Side-chain swaps in a minibinder against a Chloroflexota DUF2961 domain-containing protein

Target sequence: MSPARKDYTPSVRPRARREQGQRRLTPNYPDPSEVKHLWVSEGYQNTAPHALVTPSTGRRLRVIRVRVHQLAADGHHFCEVYFGGSVNIGARPGKAVDYLRIPNLGTGETRTWGRGAGPLGEKNEPLSYRFTAAPSTSHKFIIEYTEER

Starting binder sequence: MSEKEKIFKNFFDFEKRRMEHDKKQLKGESPEERKELIKEKYKSAKKNWKKKKKRYGFSDEQLEILLEYFRKFFQ

Here is the predicted structure of the unmutated complex.
């Protein structure tokens, strides 16, 4: 009864009968060992779009967590996170991931989803960000994600 | 429009677009799978919106506007 994982099990209508919160007419969630982590400092101080992470060829990014904090005090900032490359359109329809207000000091701003519930990009589509007004400091981004076919 | 009202408007506009993205992701799922995914997305969104209500200074009425929009959008 396990949940095997996941796997594990499933499912299931007939297979399962699924008693309460298990699987298998539920979405498959990635194994925790498949979660990838990106930790990156970004020094851009403009409102242009910038890519944070690009998936492997043929893969789609599923976001689990986005965290951002500023590296020196510069007041509150806003950051749009979205799917799409360097096109200067910002977070626009159908591609938005989150709108983050980055606090002046402290641990930053975070959004988290369950591993299978986060937003999913298109194949080869990067996860990008832009600031809505030019900051005067650098930022640290921490992204947890998976790559799905 | 006040600064707090501008912040909520921009947040809500962005969240509408995020929900459009979620709806696209649900295409192709069976009705039962879609129902379960919507429950998870609602739980995730509600948690985020309660946190952001506190951090961004939204009112209870503004939080209810977000929640009601979600319910109607995913009916």
């Amino acid at each position: 009864m396990s949940p095997a994982r996941k796997d594990y099990t499933p499912s299931v209508r007939p297979r399962a009968r699924r008693e309460q919160g298990q699987r298998r007419l539920t979405p498959n969630y990635p194994d925790p060992s498949e979660v990838k982590h990106l930790w990156v400092s970004e020094g851009y101080q403009n409102t242009a779009p910038h890519a944070l992470v690009t998936p492997s060829t043929g893969r789609r990014l599923r976001v689990i967590r986005v965290r951002v904090h500023q590296l020196a005090a510069d007041g509150h900032h806003f950051c749009e996170v979205y799917f799409g490359g360097s096109v200067n359109i910002g977070a626009r329809p159908g591609k938005a991931v989150d709108y983050l207000r980055i606090p002046n000091l402290g641990t930053g701003e975070t959004r988290t989803w369950g591993r299978g519930a986060g937003p999913l990009g298109e194949k080869n589509e990067p996860l990008s960000y832009r600031f809505t007004a030019a900051p005067s400091t650098s930022h640290k981004f921490i992204i947890e994600y998976t790559e799905e076919r | 429009m006040s600064e707090k009202e501008k912040i909520f408007k921009n947040f809500f506009d962005f969240e509408k677009r995020r929900m459009e993205h979620d709806k696209k992701q649900l295409k192709g799922e069976s009705p039962e799978e879609r129902k379960e995914l919507i429950k998870e997305k609602y739980k995730s969104a509600k948690k985020n919106w309660k946190k952001k209500k506190k951090r961004y200074g939204f009112s209870d009425e503004q939080l209810e506007i977000l929640l009601e929009y979600f319910r109607k959008f995913f009916q």

The site on this DUF2961 domain-containing protein combines strands and loops. The target's strands supply aromatic surfaces at F78, Y99 and W113, along with the charges of D98, R101 and R111. Its loops include R92 to A96 and G114 to E122, and a helical stretch adds G21, Q22 and R24.

The binder has 75 residues. Each design is compared with the baseline, the best design so far, and swaps always refer to binder residues. All structures and binding effects here are computed, with no experimental measurement behind them.

The first design makes F14->Y/R17->I in helix 1. The starting binder has no reliable placement on the target, so neither old residue has known contacts. The pair is predicted to destabilize the complex. It adds a hydroxyl and removes a positive charge, but with the variant also unplaced, the cause is unclear.

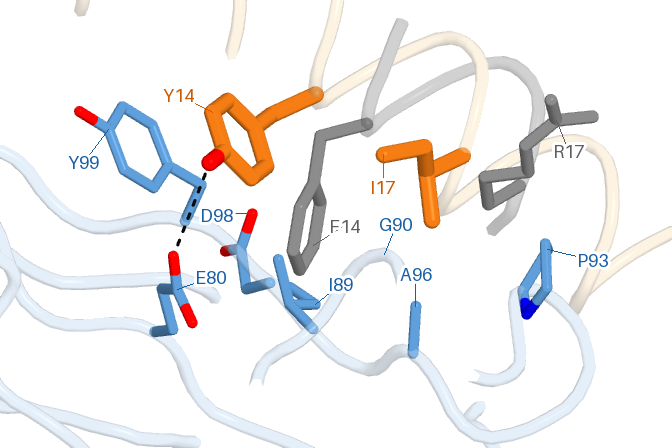
F14->Y/R17->I with target E80, A96, D98 and Y99; old side chains are gray, new ones orange and target residues blue. Here and below, any dashes link polar atoms that lie close in one sampled model; a bond that most other predictions lack is treated as absent in the text.

E32->V replaces a helix 2 glutamate whose partners are likewise unknown. The predicted stability of the complex is essentially unchanged. Trading the charge for a small branched side chain leaves the binding mode unresolved, and the starting sequence remains the baseline.

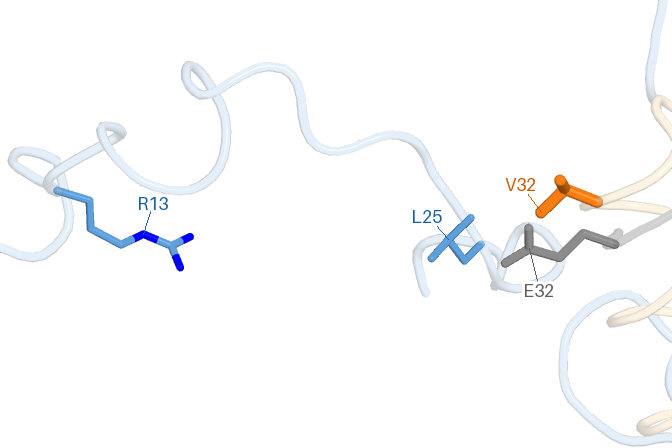
E32->V with target R13 and L25.

R18->M changes a helix 1 arginine, again without assignable contacts. This swap is predicted to destabilize the complex. Methionine keeps a long, flexible side chain but lacks the guanidinium group, which may therefore be useful, though no dependable structure shows how.

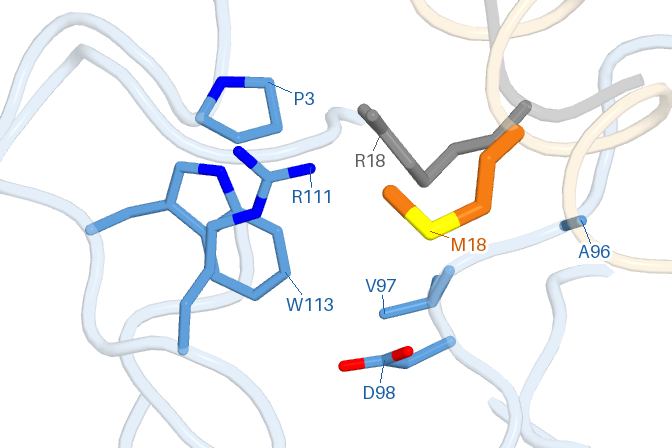
R18->M with target A96, V97, D98 and R111.

F14->M/K51->Q alters both helices of the still unplaced binder, and a less stable complex is predicted. The design gains no settled orientation, and the loss of the ring cannot be separated from the loss of the charge.

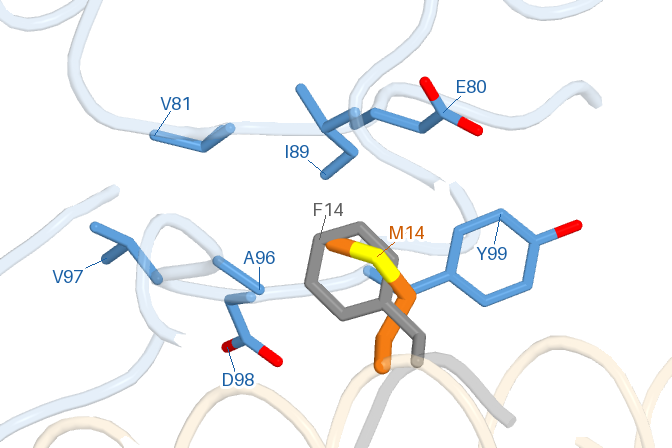
F14->M with target E80, I89, A96 and Y99.

Q25->M/K47->R replaces a glutamine in helix 1 and a lysine in helix 2, neither with known partners. Together the swaps are predicted to stabilize the complex greatly, and both enter the baseline. The binder now takes a well-defined position, with M25 against target L120 and E122, while R47 only grazes target T112, W113 and G114. Nonpolar packing between methionine and leucine is a plausible source of the gain, although neither swap is tested alone.

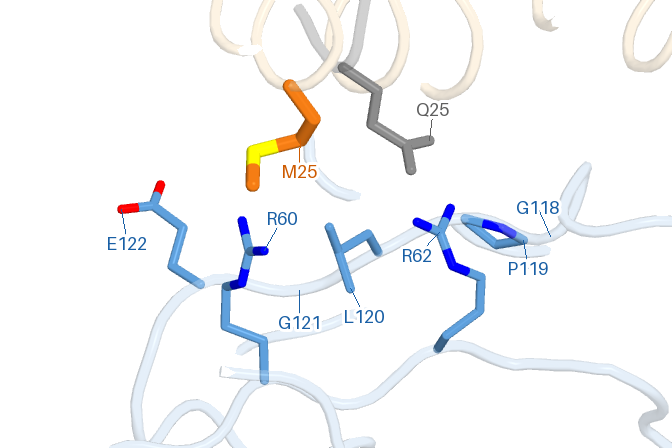
Q25->M with target P119, L120 and E122.

R17->H changes a helix 1 arginine that lies against target R92 and G94 and hydrogen-bonds to the R92 backbone, despite the two nearby positive charges. The swap is predicted to destabilize the complex severely. The binder loses its defined position, so histidine's contacts are unknown. Its shorter reach may suit this target loop less well.

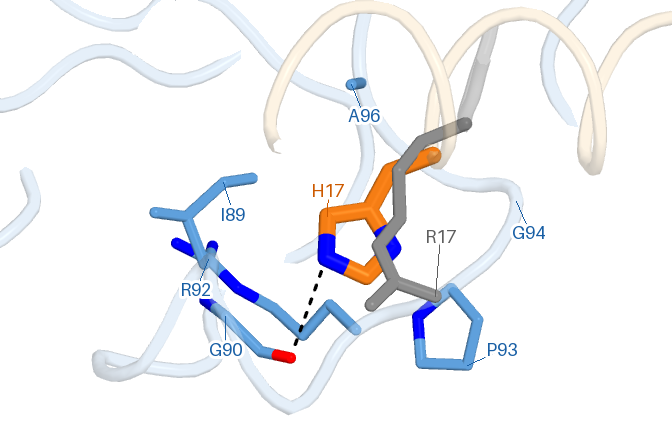
R17->H with target R92, P93 and G94.

Next door, R18->Q replaces an arginine that rests on target A96 and V97, close to the like charge of target R111. Strong destabilization is predicted. Glutamine keeps only the A96 contact; elsewhere, binder M25 loses target E122 and binder E32 meets target L25. The packing that arginine provides seems to be worth more than any relief from charge repulsion.

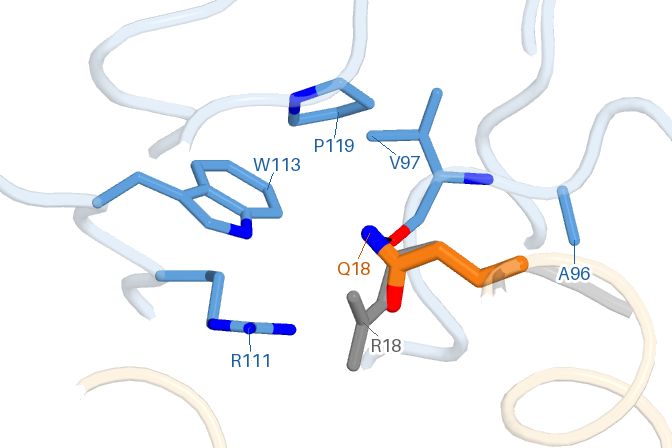
R18->Q with target A96, V97 and R111.

N10->F/F14->M changes two residues a turn apart in helix 1. Binder N10 touches target Y99, and F14 spreads over target E80, I89, A96, D98 and Y99. The design is predicted to destabilize the complex greatly. F10 still meets Y99, while M14 keeps only I89, A96 and Y99. Binder I7, F11 and R18 each lose packing, although R18 and K52 gain hydrogen bonds to the target backbone. Helix 1 may be seated less well, but this design cannot assign that to either swap.

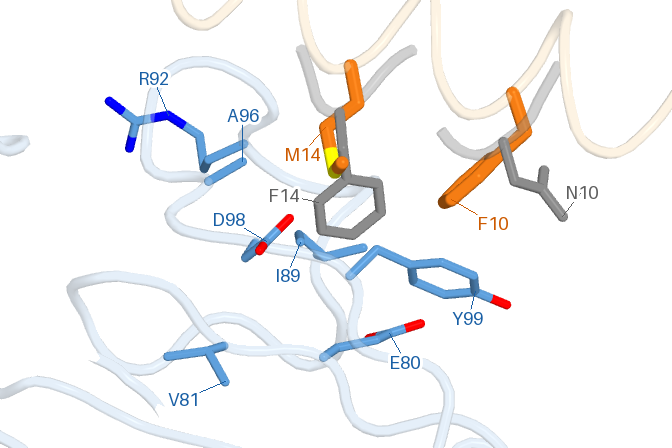
N10->F/F14->M with target E80, I89, A96 and Y99.

F14->M on its own removes the same ring from the patch around target A96 and Y99, leaving binder N10 in place. It too is predicted to destabilize the complex heavily, and the binder can no longer be placed with confidence. This baseline may depend on the ring's broad contact to hold helix 1.

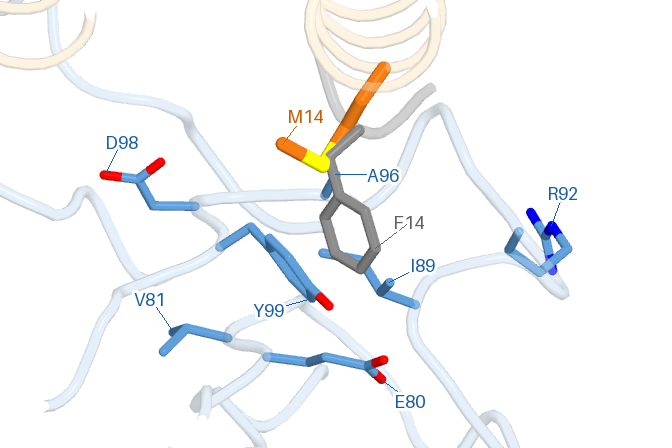
F14->M with target E80, R92, A96, D98 and Y99.

E15->F/R55->L turns a charged residue in each helix into a hydrophobic one. Binder E15 forms a salt bridge with target R111 while sitting near the like charge of target D98. Binder R55 pairs with target E109 and hydrogen-bonds to the backbone of target G108. The predicted complex is much less stable, with no clear binding mode. Both salt bridges are given up at once, so the cost could come mostly from either swap.

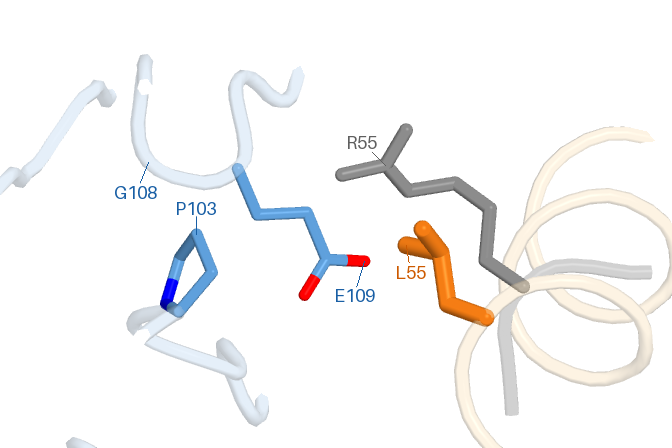
R55->L with target P103, G108 and E109.

In helix 2, E33->L/K41->I replaces a glutamate that touches target P27 and a lysine that lies on target A117 and hydrogen-bonds to its backbone, near target R62. The pair is predicted to destabilize the complex sharply, and its contacts cannot be read reliably. Isoleucine's side chain cannot donate that hydrogen bond, which may contribute, though the leucine could also be responsible.

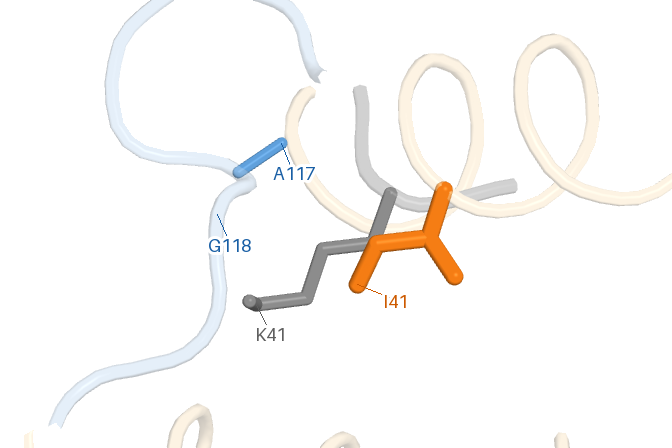
K41->I with target A117 and G118.

D22->I changes a helix 1 aspartate that only brushes target P119. A large destabilization is predicted, and the binder's placement becomes uncertain. So faint a contact does not explain the result.

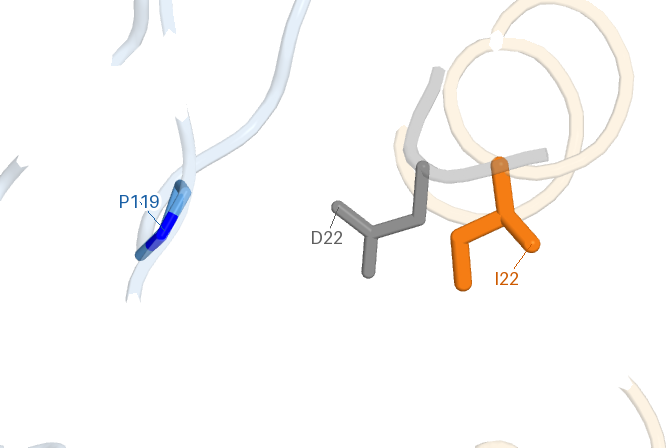
D22->I with target P119.

K52->R/R55->A reworks the part of helix 2 that faces target D98 and E109. Binder K52 forms salt bridges with both, while R55 engages E109 and the backbone of target G108. This design is predicted to stabilize the complex strongly, and both swaps join M25 and R47 in the baseline.

Binder R52 keeps the D98 bridge and adds a hydrogen bond to the backbone of target Y99, despite lying near target R111. A55 makes only glancing contact with target R101 and E109. Elsewhere, binder R18 gains target P119 and binder K51 loses its bond to the target T110 backbone. Arginine's broad guanidinium group may help by engaging an acid and a backbone carbonyl together, but the smaller residue at 55 could share the credit.

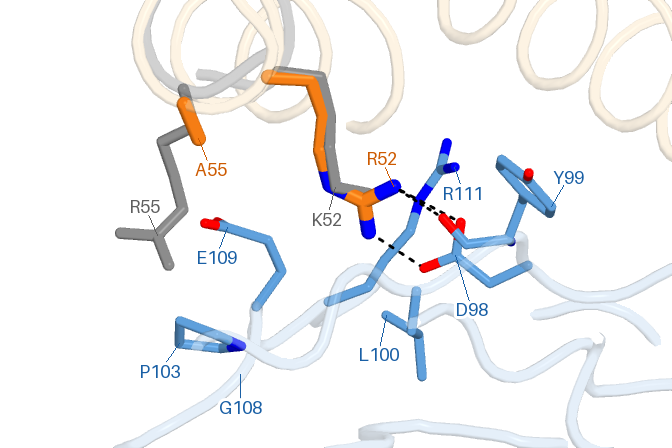
K52->R/R55->A with target D98, Y99, E109 and R111.

N10->F, now alone, replaces the helix 1 asparagine that sits against target Y99. The complex is predicted to be far less stable. Phenylalanine touches the same tyrosine without finding another partner, and binder R18 loses target P119. These small changes do not fully explain the loss, but they suggest that an aromatic neighbor on the target is not reason enough to add a ring.

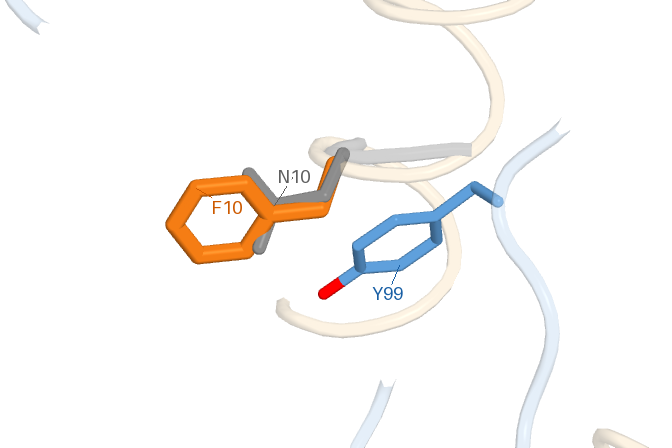
N10->F with target Y99.

F14->Y/R52->K adds a hydroxyl to the ring that covers target E80, V81, A96, D98 and Y99, and reverts the arginine that holds target D98 and the Y99 backbone. The combination is predicted to destabilize the complex greatly. Y14 hydrogen-bonds to the V81 backbone, while K52 bridges target D98 and E109 but loses the Y99 bond. Binder K51 and A55 gain hydrogen bonds, and binder R18 leaves target P119. The added polar contacts apparently do not compensate, which fits a preference for arginine at 52, although tyrosine may carry its own cost.

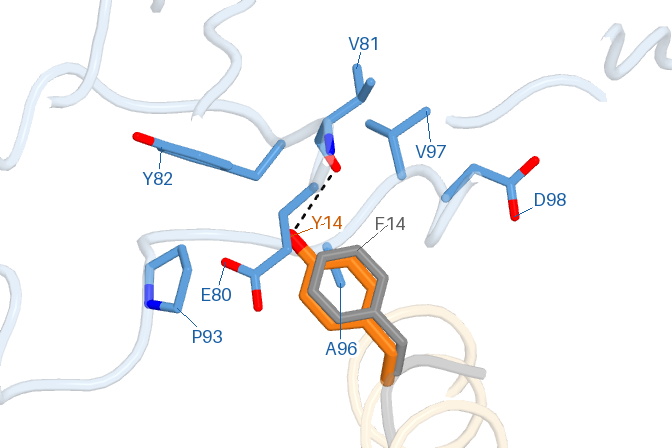
F14->Y with target E80, V81, A96 and D98.

R17->H/M25->W puts two rings into helix 1. In this baseline R17 only skims the target loop around R92 and G94, and M25 lies on target L120 and E122. The swaps are predicted to destabilize the complex. H17 meets target G90, P93 and A96 and forms a main-chain hydrogen bond with G94, while W25 keeps only L120. Binder H21 shifts from target K95 to L120, binder S44 and Y56 gain contacts, and binder R18 comes off target A96 and V97. That lost packing may outweigh the gains, though it cannot be traced to one swap.

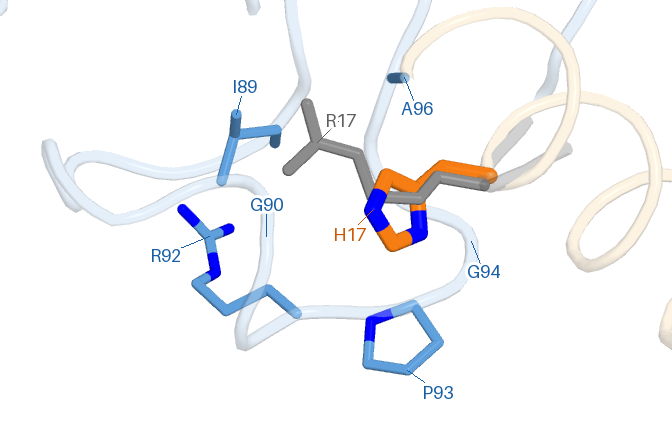
R17->H with target G90, P93, G94 and A96.

F14->I/R18->Y replaces neighbors on helix 1 that share target A96. F14 also reaches target E80, V81, D98 and Y99, and R18 reaches target V97 and P119. Severe destabilization is predicted, with no trustworthy placement. A beta-branched side chain and a rigid ring may follow this surface poorly, but their separate effects are unknown.

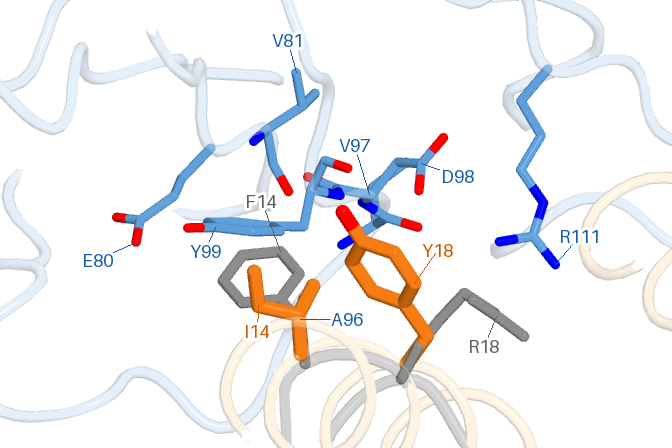
F14->I/R18->Y laid onto the baseline's pose, with target E80, A96, V97 and Y99.

F14->M returns on the baseline that carries R52 and A55, where the ring touches target E80, V81, A96, D98 and Y99. Here the swap is predicted to stabilize the complex, and it is kept. M14 retains E80, A96 and Y99, exchanging V81 and D98 for target R92 and P93. Binder N10 now packs against R92 and hydrogen-bonds to it, although binder K9 also comes close to that positive charge.

The same swap is strongly unfavorable in the predictions before K52->R/R55->A, so its effect depends on those helix 2 residues. One reading is that a better anchored helix 2 lets helix 1 give up the ring and use flexible methionine to approach the target's R92 loop.

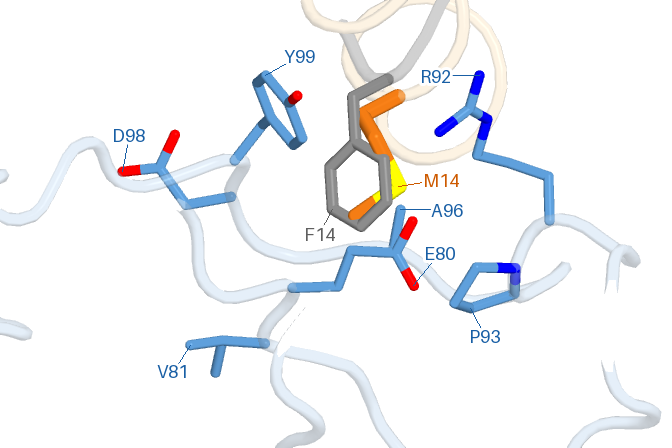
F14->M with target E80, R92, P93, A96 and Y99.

L37->V/A45->M shrinks one helix 2 side chain and enlarges another. L37 rests on target R24 and G116, and A45 just reaches target R111. The design is predicted to destabilize the complex greatly and has no well-defined arrangement. Valine may fall short of leucine's partners, methionine may crowd the interface, or both.

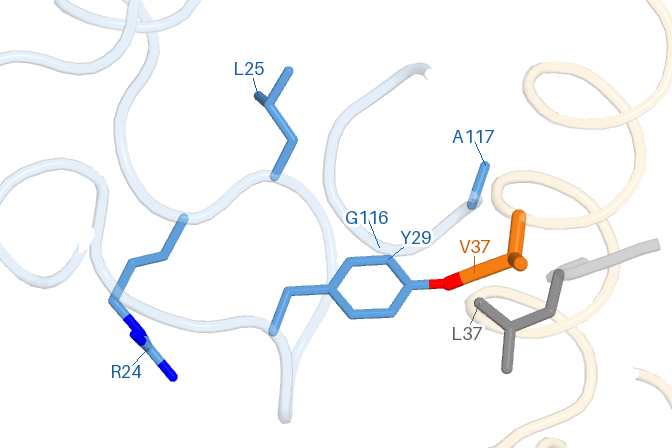
L37->V with target R24, L25 and G116.

The best design overall carries F14->M/Q25->M/K47->R/K52->R/R55->A. It has a confidently modelled interface and is predicted to form a far more stable complex than the starting binder.

Its sequence: MSEKEKIFKNFFDMEKRRMEHDKKMLKGESPEERKELIKEKYKSAKRNWKKRKKAYGFSDEQLEILLEYFRKFFQ

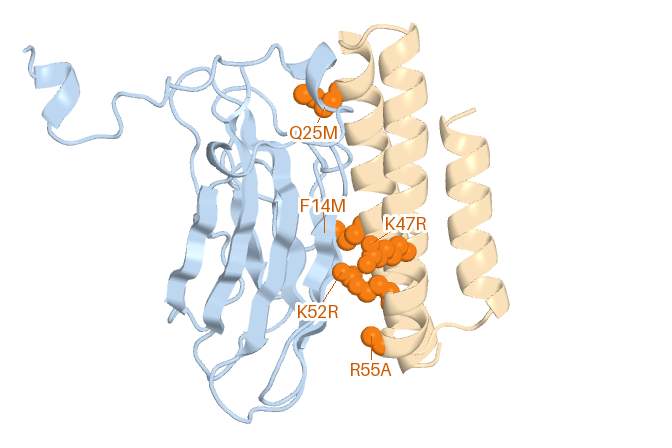
The whole final complex, with the target pale blue, the binder pale orange and the side chains that differ from the start as orange spheres.

The predictions favor a binder whose helix 1 runs from target F78 and Y99, past the R92 loop, to L120. At binder position 10 they prefer polar asparagine, which hydrogen-bonds to target R92 and Y99, over phenylalanine. They favor arginines at 17 and 18, whose long side chains can follow the target from R92 to V97. Methionine at 25, introduced together with R47, covers target L120. Methionine at 14 is favored once R52 and A55 are present, and phenylalanine does better before that. Binder D13, E15 and K24 add salt bridges to target R92, R111 and E122, respectively.

On helix 2, the predictions favor arginine at 52, reaching target D98, E109 and the Y99 backbone, paired with alanine at 55. Binder L37 and K41 hold the target loop at G116 and A117 and appear worth keeping, though each is changed only alongside another residue. The predictions argue against new aromatic side chains along helix 1, against hydrophobic replacements for charged interface residues, and against assuming that a lightly touching residue such as binder D22 is free to change.